Client: My target is R-spondin-2, with this sequence: EVVPHNCTLVSVSVGWLDYCSSCVRCSGDNGCSTCQKKLFLLIWREGIRQYGACVHSCPPGYFGVRGQEVNRCTKCKTSYCETCFSKDFCMRCKEGFYLFKGKCLISCPEGTAPDQQQRECFEEWGVSLWSEWSRCSRKRQTCGYKWGTESRTRQVMKAPVEEKLPCPVLTESRKCRMKKRCPG

My starting design is a 67-residue minibinder: MSELMRELIAALEELIALMRQAGYSEETIRQYERLLKYFRENPDEHKPEELRQYLGKVEDAREKAAQ

Computed backbone of the complex, before any changes:
Amino acid sequence: EVVPHNCTLVSVSVGWLDYCSSCVRCSGDNGCSTCQKKLFLLIWREGIRQYGACVHSCPPGYFGVRGQEVNRCTKCKTSYCETCFSKDFCMRCKEGFYLFKGKCLISCPEGTAPDQQQRECFEEWGVSLWSEWSRCSRKRQTCGYKWGTESRTRQVMKAPVEEKLPCPVLTESRKCRMKKRCPG
Amino acid sequence: MSELMRELIAALEELIALMRQAGYSEETIRQYERLLKYFRENPDEHKPEELRQYLGKVEDAREKAAQ
């Protein structure tokens, strides 16, 4: 179990806290040095002494590393990272930084935009240029009515992996003036 | 892509599905979905030792989520 750094709680609970709970090798001076197979060894200092205890999951600011002999909680050291999965992959960045492919950046790369609430970079849609407007038409004719409709299209050139923004408009239509009189 | 990476991807897919069933927050689920996306897009970036580490962590999370 993780011992809180609150001196009042630790002081009241020291006689009740069992640093040797779920521990294979333990001492009164330094707590646990080897945990049961599935647990993680958490090391901390109080004054000049180093202590160990066994935890089922590592506290905030640490990530679990499974070893041959012992599983251990290791501090997150990824720059600007609040919560990490491993030494190489951040899962949540500190405020003011944005997650991109497991790293925390102060600004998002080209083609992405920052999401301040989620603290991540998301991909923007890439679209082609619009086509030319169609011929003004109504009921499949380009004449014989005062008003018709013309339309144009564009295509998605790049789609984000996760859609944070609505799909862009790919077809536009507008009212247009057409010839009232058909030839002939 | 290595067999260990395939196992890791499959384990992450199962974990995410289980987390949805168990009612985990969308923020937590999204964090794991980004991890899954990363491994799918970068299948050759890690050594077998690292992949075994990650797989063990994912399997532990699955056991916890299943309780």

Where do they meet?

Consultant: On a mostly strand-built surface of the target. Binder helix 2 lies against target F85, F89 and M91, while helix 3 covers target F85 and S86 and reaches R66. All structures and binding effects here are computed, not measured. Each variant is compared with the template, the best design so far, beginning with yours.

Client: I'm worried Y38F might wreck binding. Should I be?

Consultant: No, predicted binding is about the same. Either ring at this helix 2 position rests on target F89, so the tyrosine hydroxyl seems dispensable. The template stays.

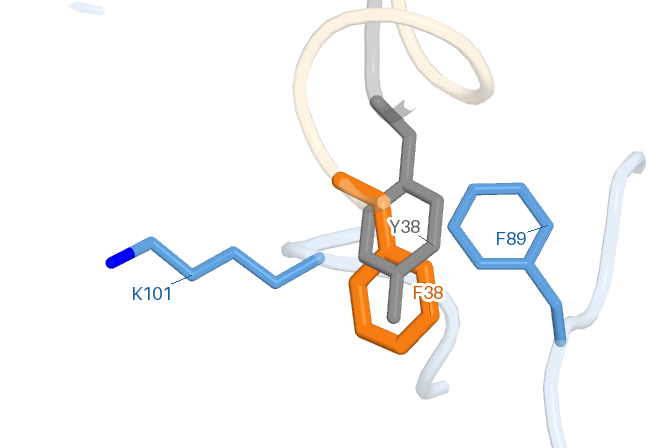
Y38F beside target F89 and K101, with the old side chain gray, the new one orange and target residues blue. Dashes in these pictures mark polar contacts in a single prediction; some don't hold up in repeat predictions, and the text doesn't count them.

Client: After Q31M+K57M+A66K, does binding go down?

Consultant: No, it stays level in the prediction, so we keep the template. Binder M31 extends the glutamine's contact with target M91 to T83 and R92. In helix 3, M57 keeps target F85 and adds F63, but cannot make the lysine's hydrogen bonds to the G64 and F85 backbone. Binder K66 makes no lasting contact, and two salt bridges disappear elsewhere. Gains and losses may cancel.

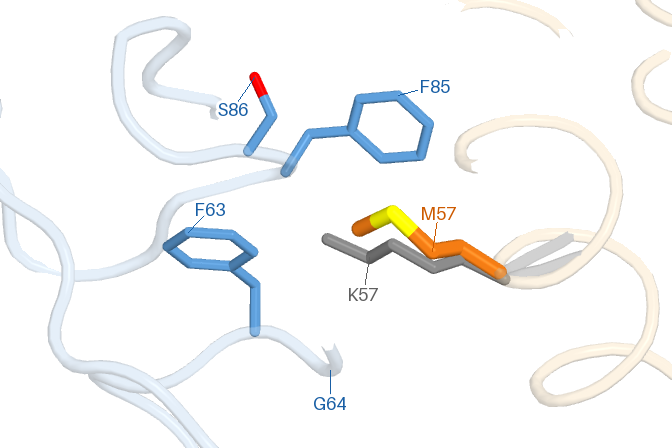
K57M near target F63, G64, F85 and S86, with the old binder laid onto the new pose.

Client: Is Q31W expected to increase affinity?

Consultant: No, a decrease is expected, and we drop it. The tryptophan touches target T83 as well as M91, but binder E50 loses its salt bridge to target K87. A bulky, rigid ring here may shift how the binder sits.

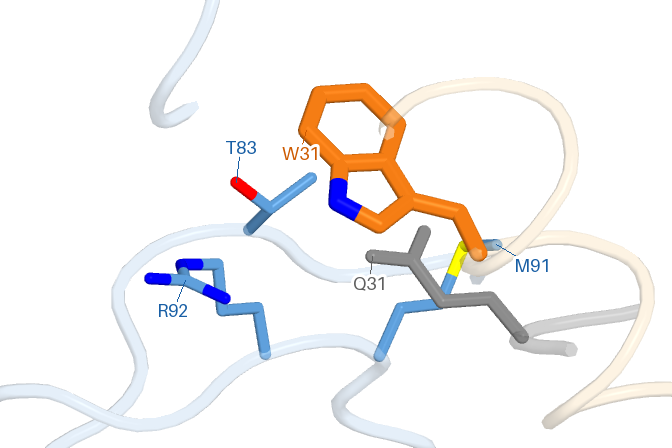
Q31W with target T83, M91 and R92.

Client: Should I worry about Y54I?

Consultant: Yes, binding is predicted to worsen sharply, so the template stands. Binder Y54, in helix 3, lies against target F85 and S86. With isoleucine, no reliable bound arrangement emerges. Plausibly the short, branched side chain cannot replace the ring's broad surface in this setting.

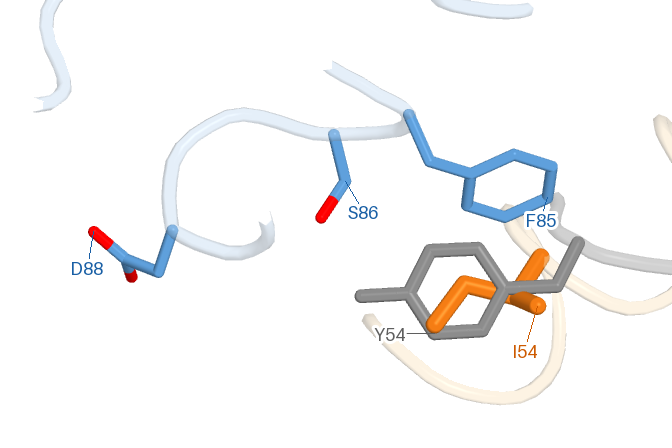
Y54I with target F85, S86 and D88.

Client: Does binding drop with Y38W?

Consultant: No, the prediction goes up instead. Tryptophan keeps the contact with target F89 and also reaches D88, so its larger ring probably covers more of this loop and strand. This variant becomes the template.

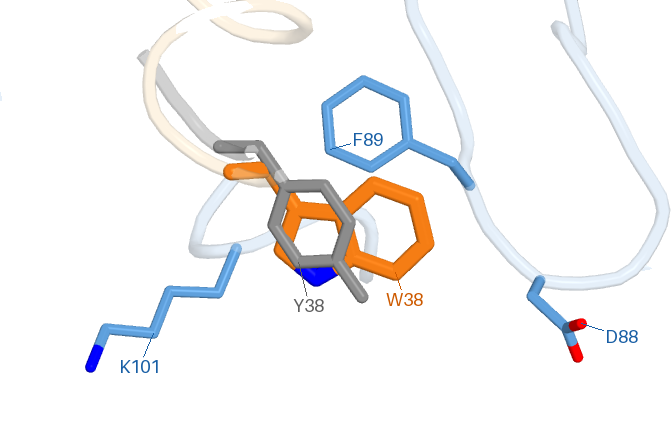
Y38W with target D88, F89 and K101.

Client: Would you expect Q31M+E49S+E50D to raise affinity?

Consultant: Yes, an increase is expected, and all three join the template. Binder M31 adds target T83 to the M91 and R92 contacts the glutamine has in this background, a reasonable fit for a flexible, nonpolar chain. Binder position 49 has no steady contact either way, and D50, like the glutamate, sits near the similarly charged target D88. No single substitution can take the credit.

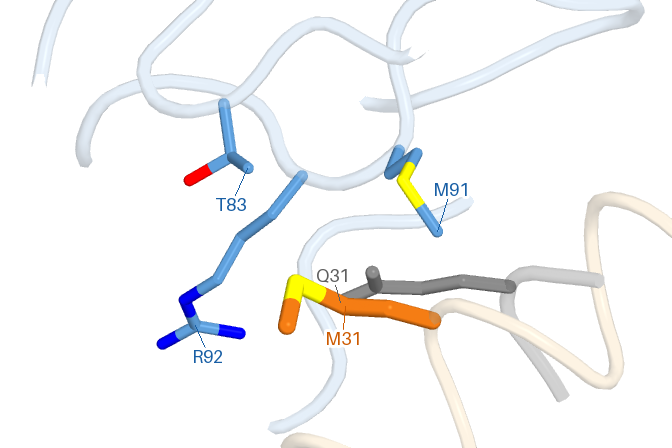
Q31M with target T83, M91 and R92.

Client: Could Y54I hurt binding on this template?

Consultant: Yes, a large loss is predicted, so we leave it out. Isoleucine holds on to target F85 but misses S86. Over in helix 2, binder M31 loses target T83 and E27 stops resting against R92, suggesting that the disturbance spreads across the interface.

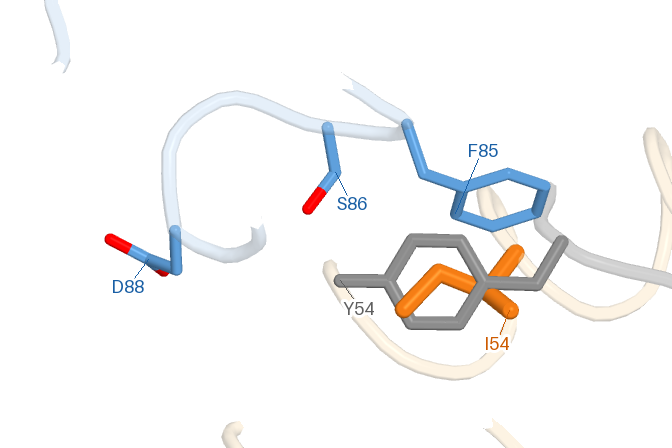
Y54I beside target F85, S86 and D88.

Client: With W38F+G56Q+K57Q, is binding any weaker?

Consultant: No, computed binding holds level, and the template is unchanged. Binder F38 keeps target F89 but gives up D88. Binder Q57 retains the contact and backbone hydrogen bond with target F85, losing the bond to G64. Binder Q56 leans on target R66, which glycine only grazes, and that may offset the losses.

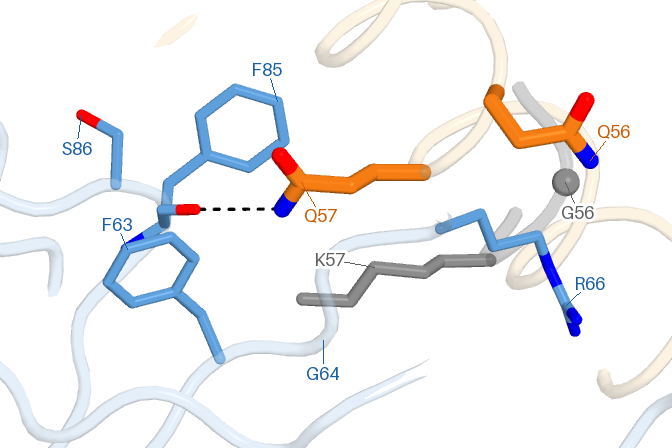
K57Q and G56Q with target F63, G64, R66, F85 and S86.

Client: Is H46A expected to improve affinity?

Consultant: No, a steep decrease is expected, and it is set aside. Binder H46 sits in the loop between helices 2 and 3 without steady target contact, yet the alanine variant has no dependable binding pose. The contacts don't explain this.

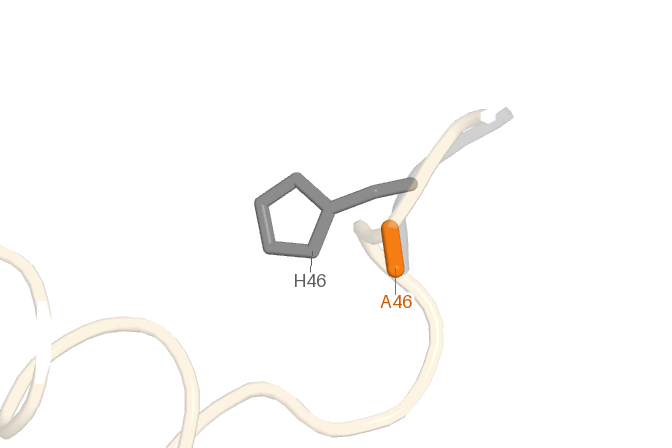
H46A, with no target residue close enough to be drawn.

Client: I'm concerned that H46A+Q53E+Y54I might ruin binding. Should I be?

Consultant: No, predicted binding is roughly unchanged, although H46A and Y54I each fare badly alone. Binder A46 stays clear of the target, and I54 again touches only target F85. Binder E53 keeps the glutamine's hydrogen bond to the target R66 backbone, trades contact with V65 for F85, and adds a salt bridge with R66. That pairing may compensate, but Q53E is not isolated here. Evidently, effects need not add up. We keep the template.

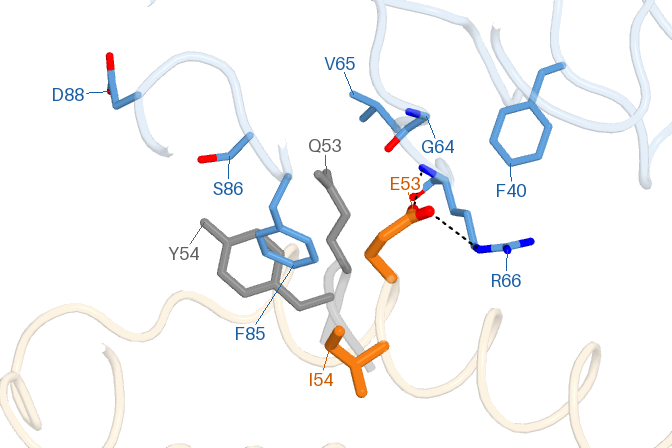
Q53E and Y54I with target F40, G64, V65, R66, F85, S86 and D88.

Client: Does binding fall after E27D+Y54M+D60N?

Consultant: Yes, the prediction falls a long way, so none is kept. The shorter binder D27 loses the salt bridge to target R92, and neutral N60 loses the one to target R66. Binder M54 touches target F85 but not S86. Any of these losses could contribute.

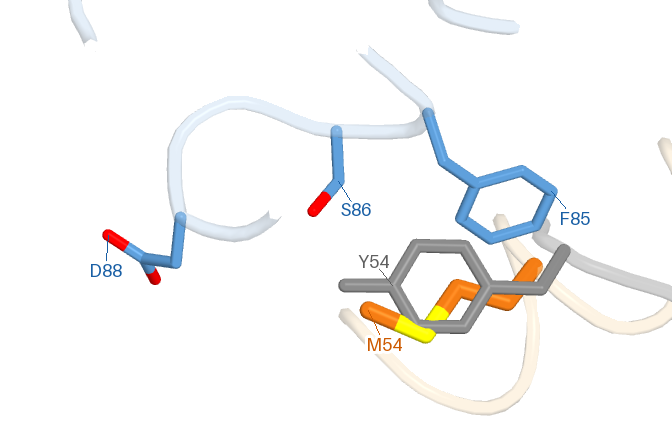
Y54M with target F85, S86 and D88.

Client: Should Y32F increase affinity?

Consultant: No real change is expected, and the template stays. Both rings at this helix 2 position sit against target M91. Methionine packs well with aromatic rings, and the hydroxyl apparently adds little.

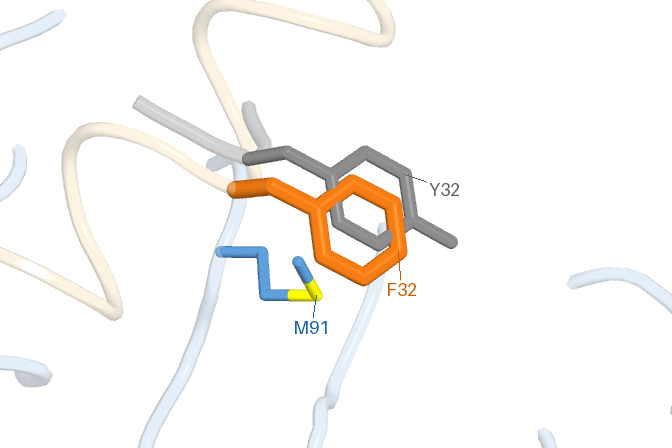
Y32F with target M91.

Client: Is there a risk that E45A damages binding?

Consultant: The prediction suggests it leaves binding alone. Neither side chain at this binder loop position engages the target steadily. Elsewhere, binder K57 gains contact with target R66 while Q53 loses its hydrogen bond there. We carry on with the same template.

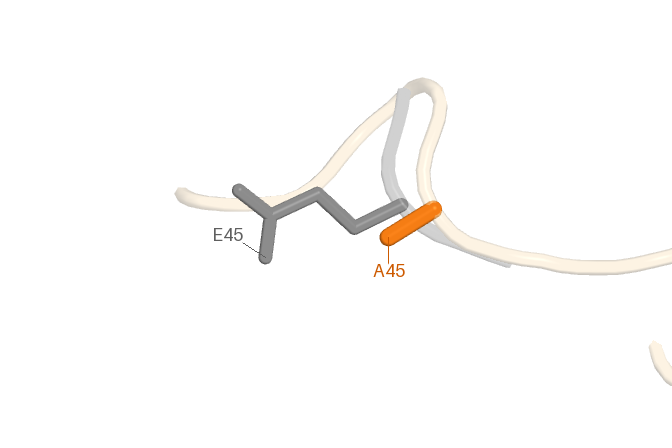
E45A, with no target residue near enough to show.

Client: Does W38M bring binding down?

Consultant: Yes, computed binding goes down, so tryptophan stays. Methionine touches target F89 and K101 but loses D88, and binder L35 slips off target F89. Although binder H46 and Y54 now reach that residue, a flexible chain seems a poor replacement for the broad ring.

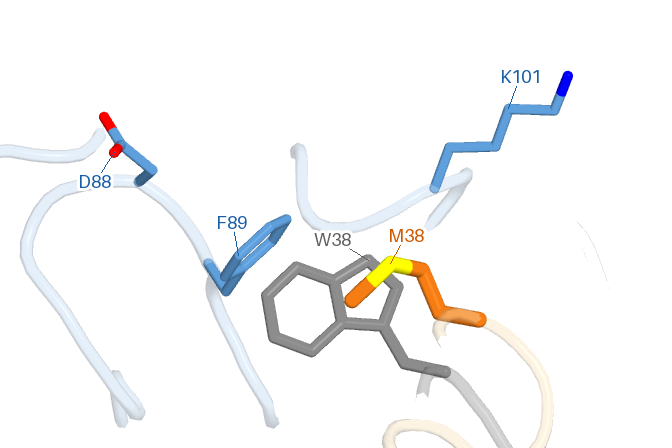
W38M with target D88, F89 and K101.

Client: Is higher affinity expected from Y32W?

Consultant: No, about the same affinity is expected, and the template holds. The larger ring keeps target M91 and adds F85. This position appears to accept different aromatic rings without rewarding extra size.

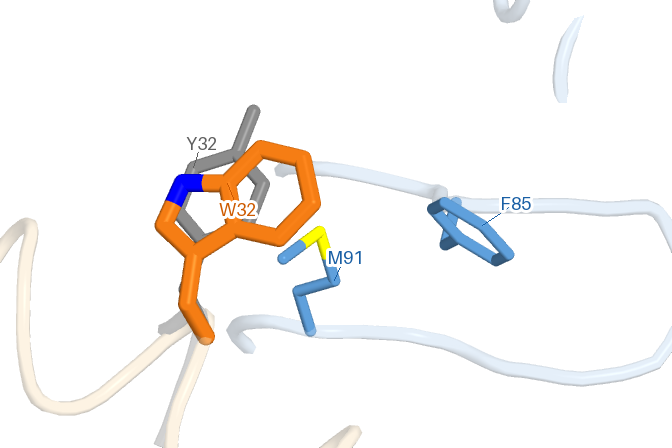
Y32W with target F85 and M91.

Client: I'm worried Q53D could spoil binding. Should I be?

Consultant: No, it is predicted to enhance binding, and this becomes the template. Like glutamine, aspartate lies against target V65 and R66 and hydrogen bonds to the R66 backbone. Binder K57 also gains contact with that arginine. A negative charge near its positive side chain plausibly helps, though D53 shows no salt bridge.

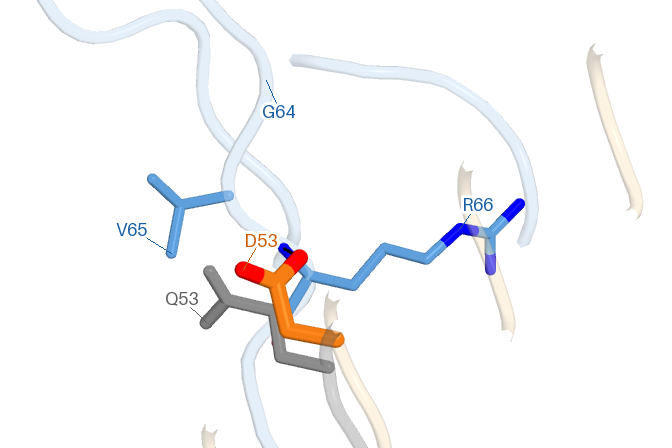
Q53D with target G64, V65 and R66.

Client: After W38H+E45K+D53L, does binding decline?

Consultant: Yes, a severe decline is predicted, and the template is kept. Binder H38 retains target F89 but loses D88, while K45 makes no steady contact. Binder L53 only brushes target V65 and R66, and its nonpolar side chain cannot replace the aspartate's hydrogen bond. Binder R34 also loses its hydrogen bonds to target Q118. The blame can't be assigned to one substitution.

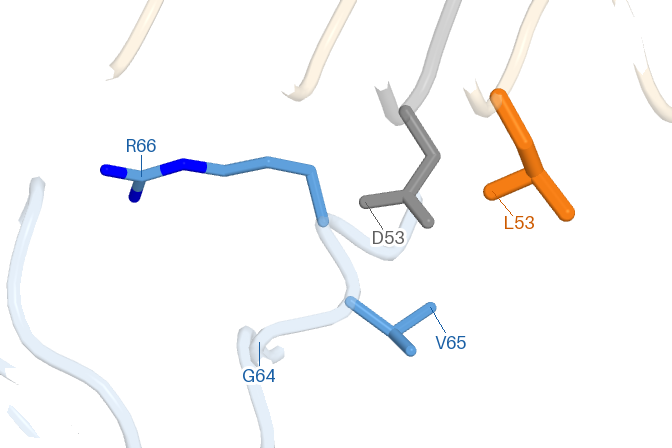
D53L with target G64, V65 and R66.

Client: Which design comes out best overall?

Consultant: The one carrying Q31M+Y38W+E49S+E50D+Q53D. It is predicted to bind far better than your starting design, with a confidently modelled interface. Its sequence is: MSELMRELIAALEELIALMRQAGYSEETIRMYERLLKWFRENPDEHKPSDLRDYLGKVEDAREKAAQ

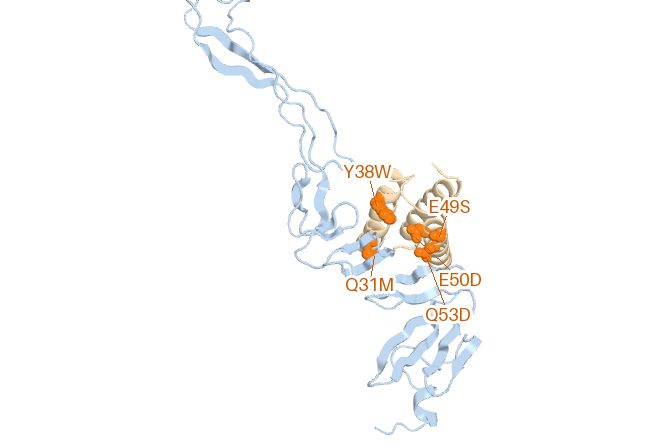
The final complex, with the target pale blue, the binder pale orange and side chains that differ from the start as orange spheres.

Client: So what does this target want from a binder?

Consultant: The predictions favor nonpolar cover over target F85, F89 and M91. On the binder, that means tryptophan at 38, tyrosine at 54 and an aromatic ring at 32, where all three tried behave alike. Binder L35, never varied, spans target F85 and F89. Methionine fits at 31, though its gain comes only alongside other substitutions.

Around that core, they favor polar partners. Target R66 is met by aspartates at binder 53 and 60, with the benefit isolated only at 53. Binder K57 hydrogen bonds to the target backbone, though replacements are tolerated in combinations. In the final model, binder E27 pairs with target R92, and binder R30 and R34 with target E120.

The predictions argue against tryptophan at binder 31, methionine at 38, and lone Y54I or H46A substitutions, even though H46 has no steady target contact. Be wary, too, of removing the acidic partners of target R66 or shortening binder E27, since the combinations that do so lose much of their predicted binding.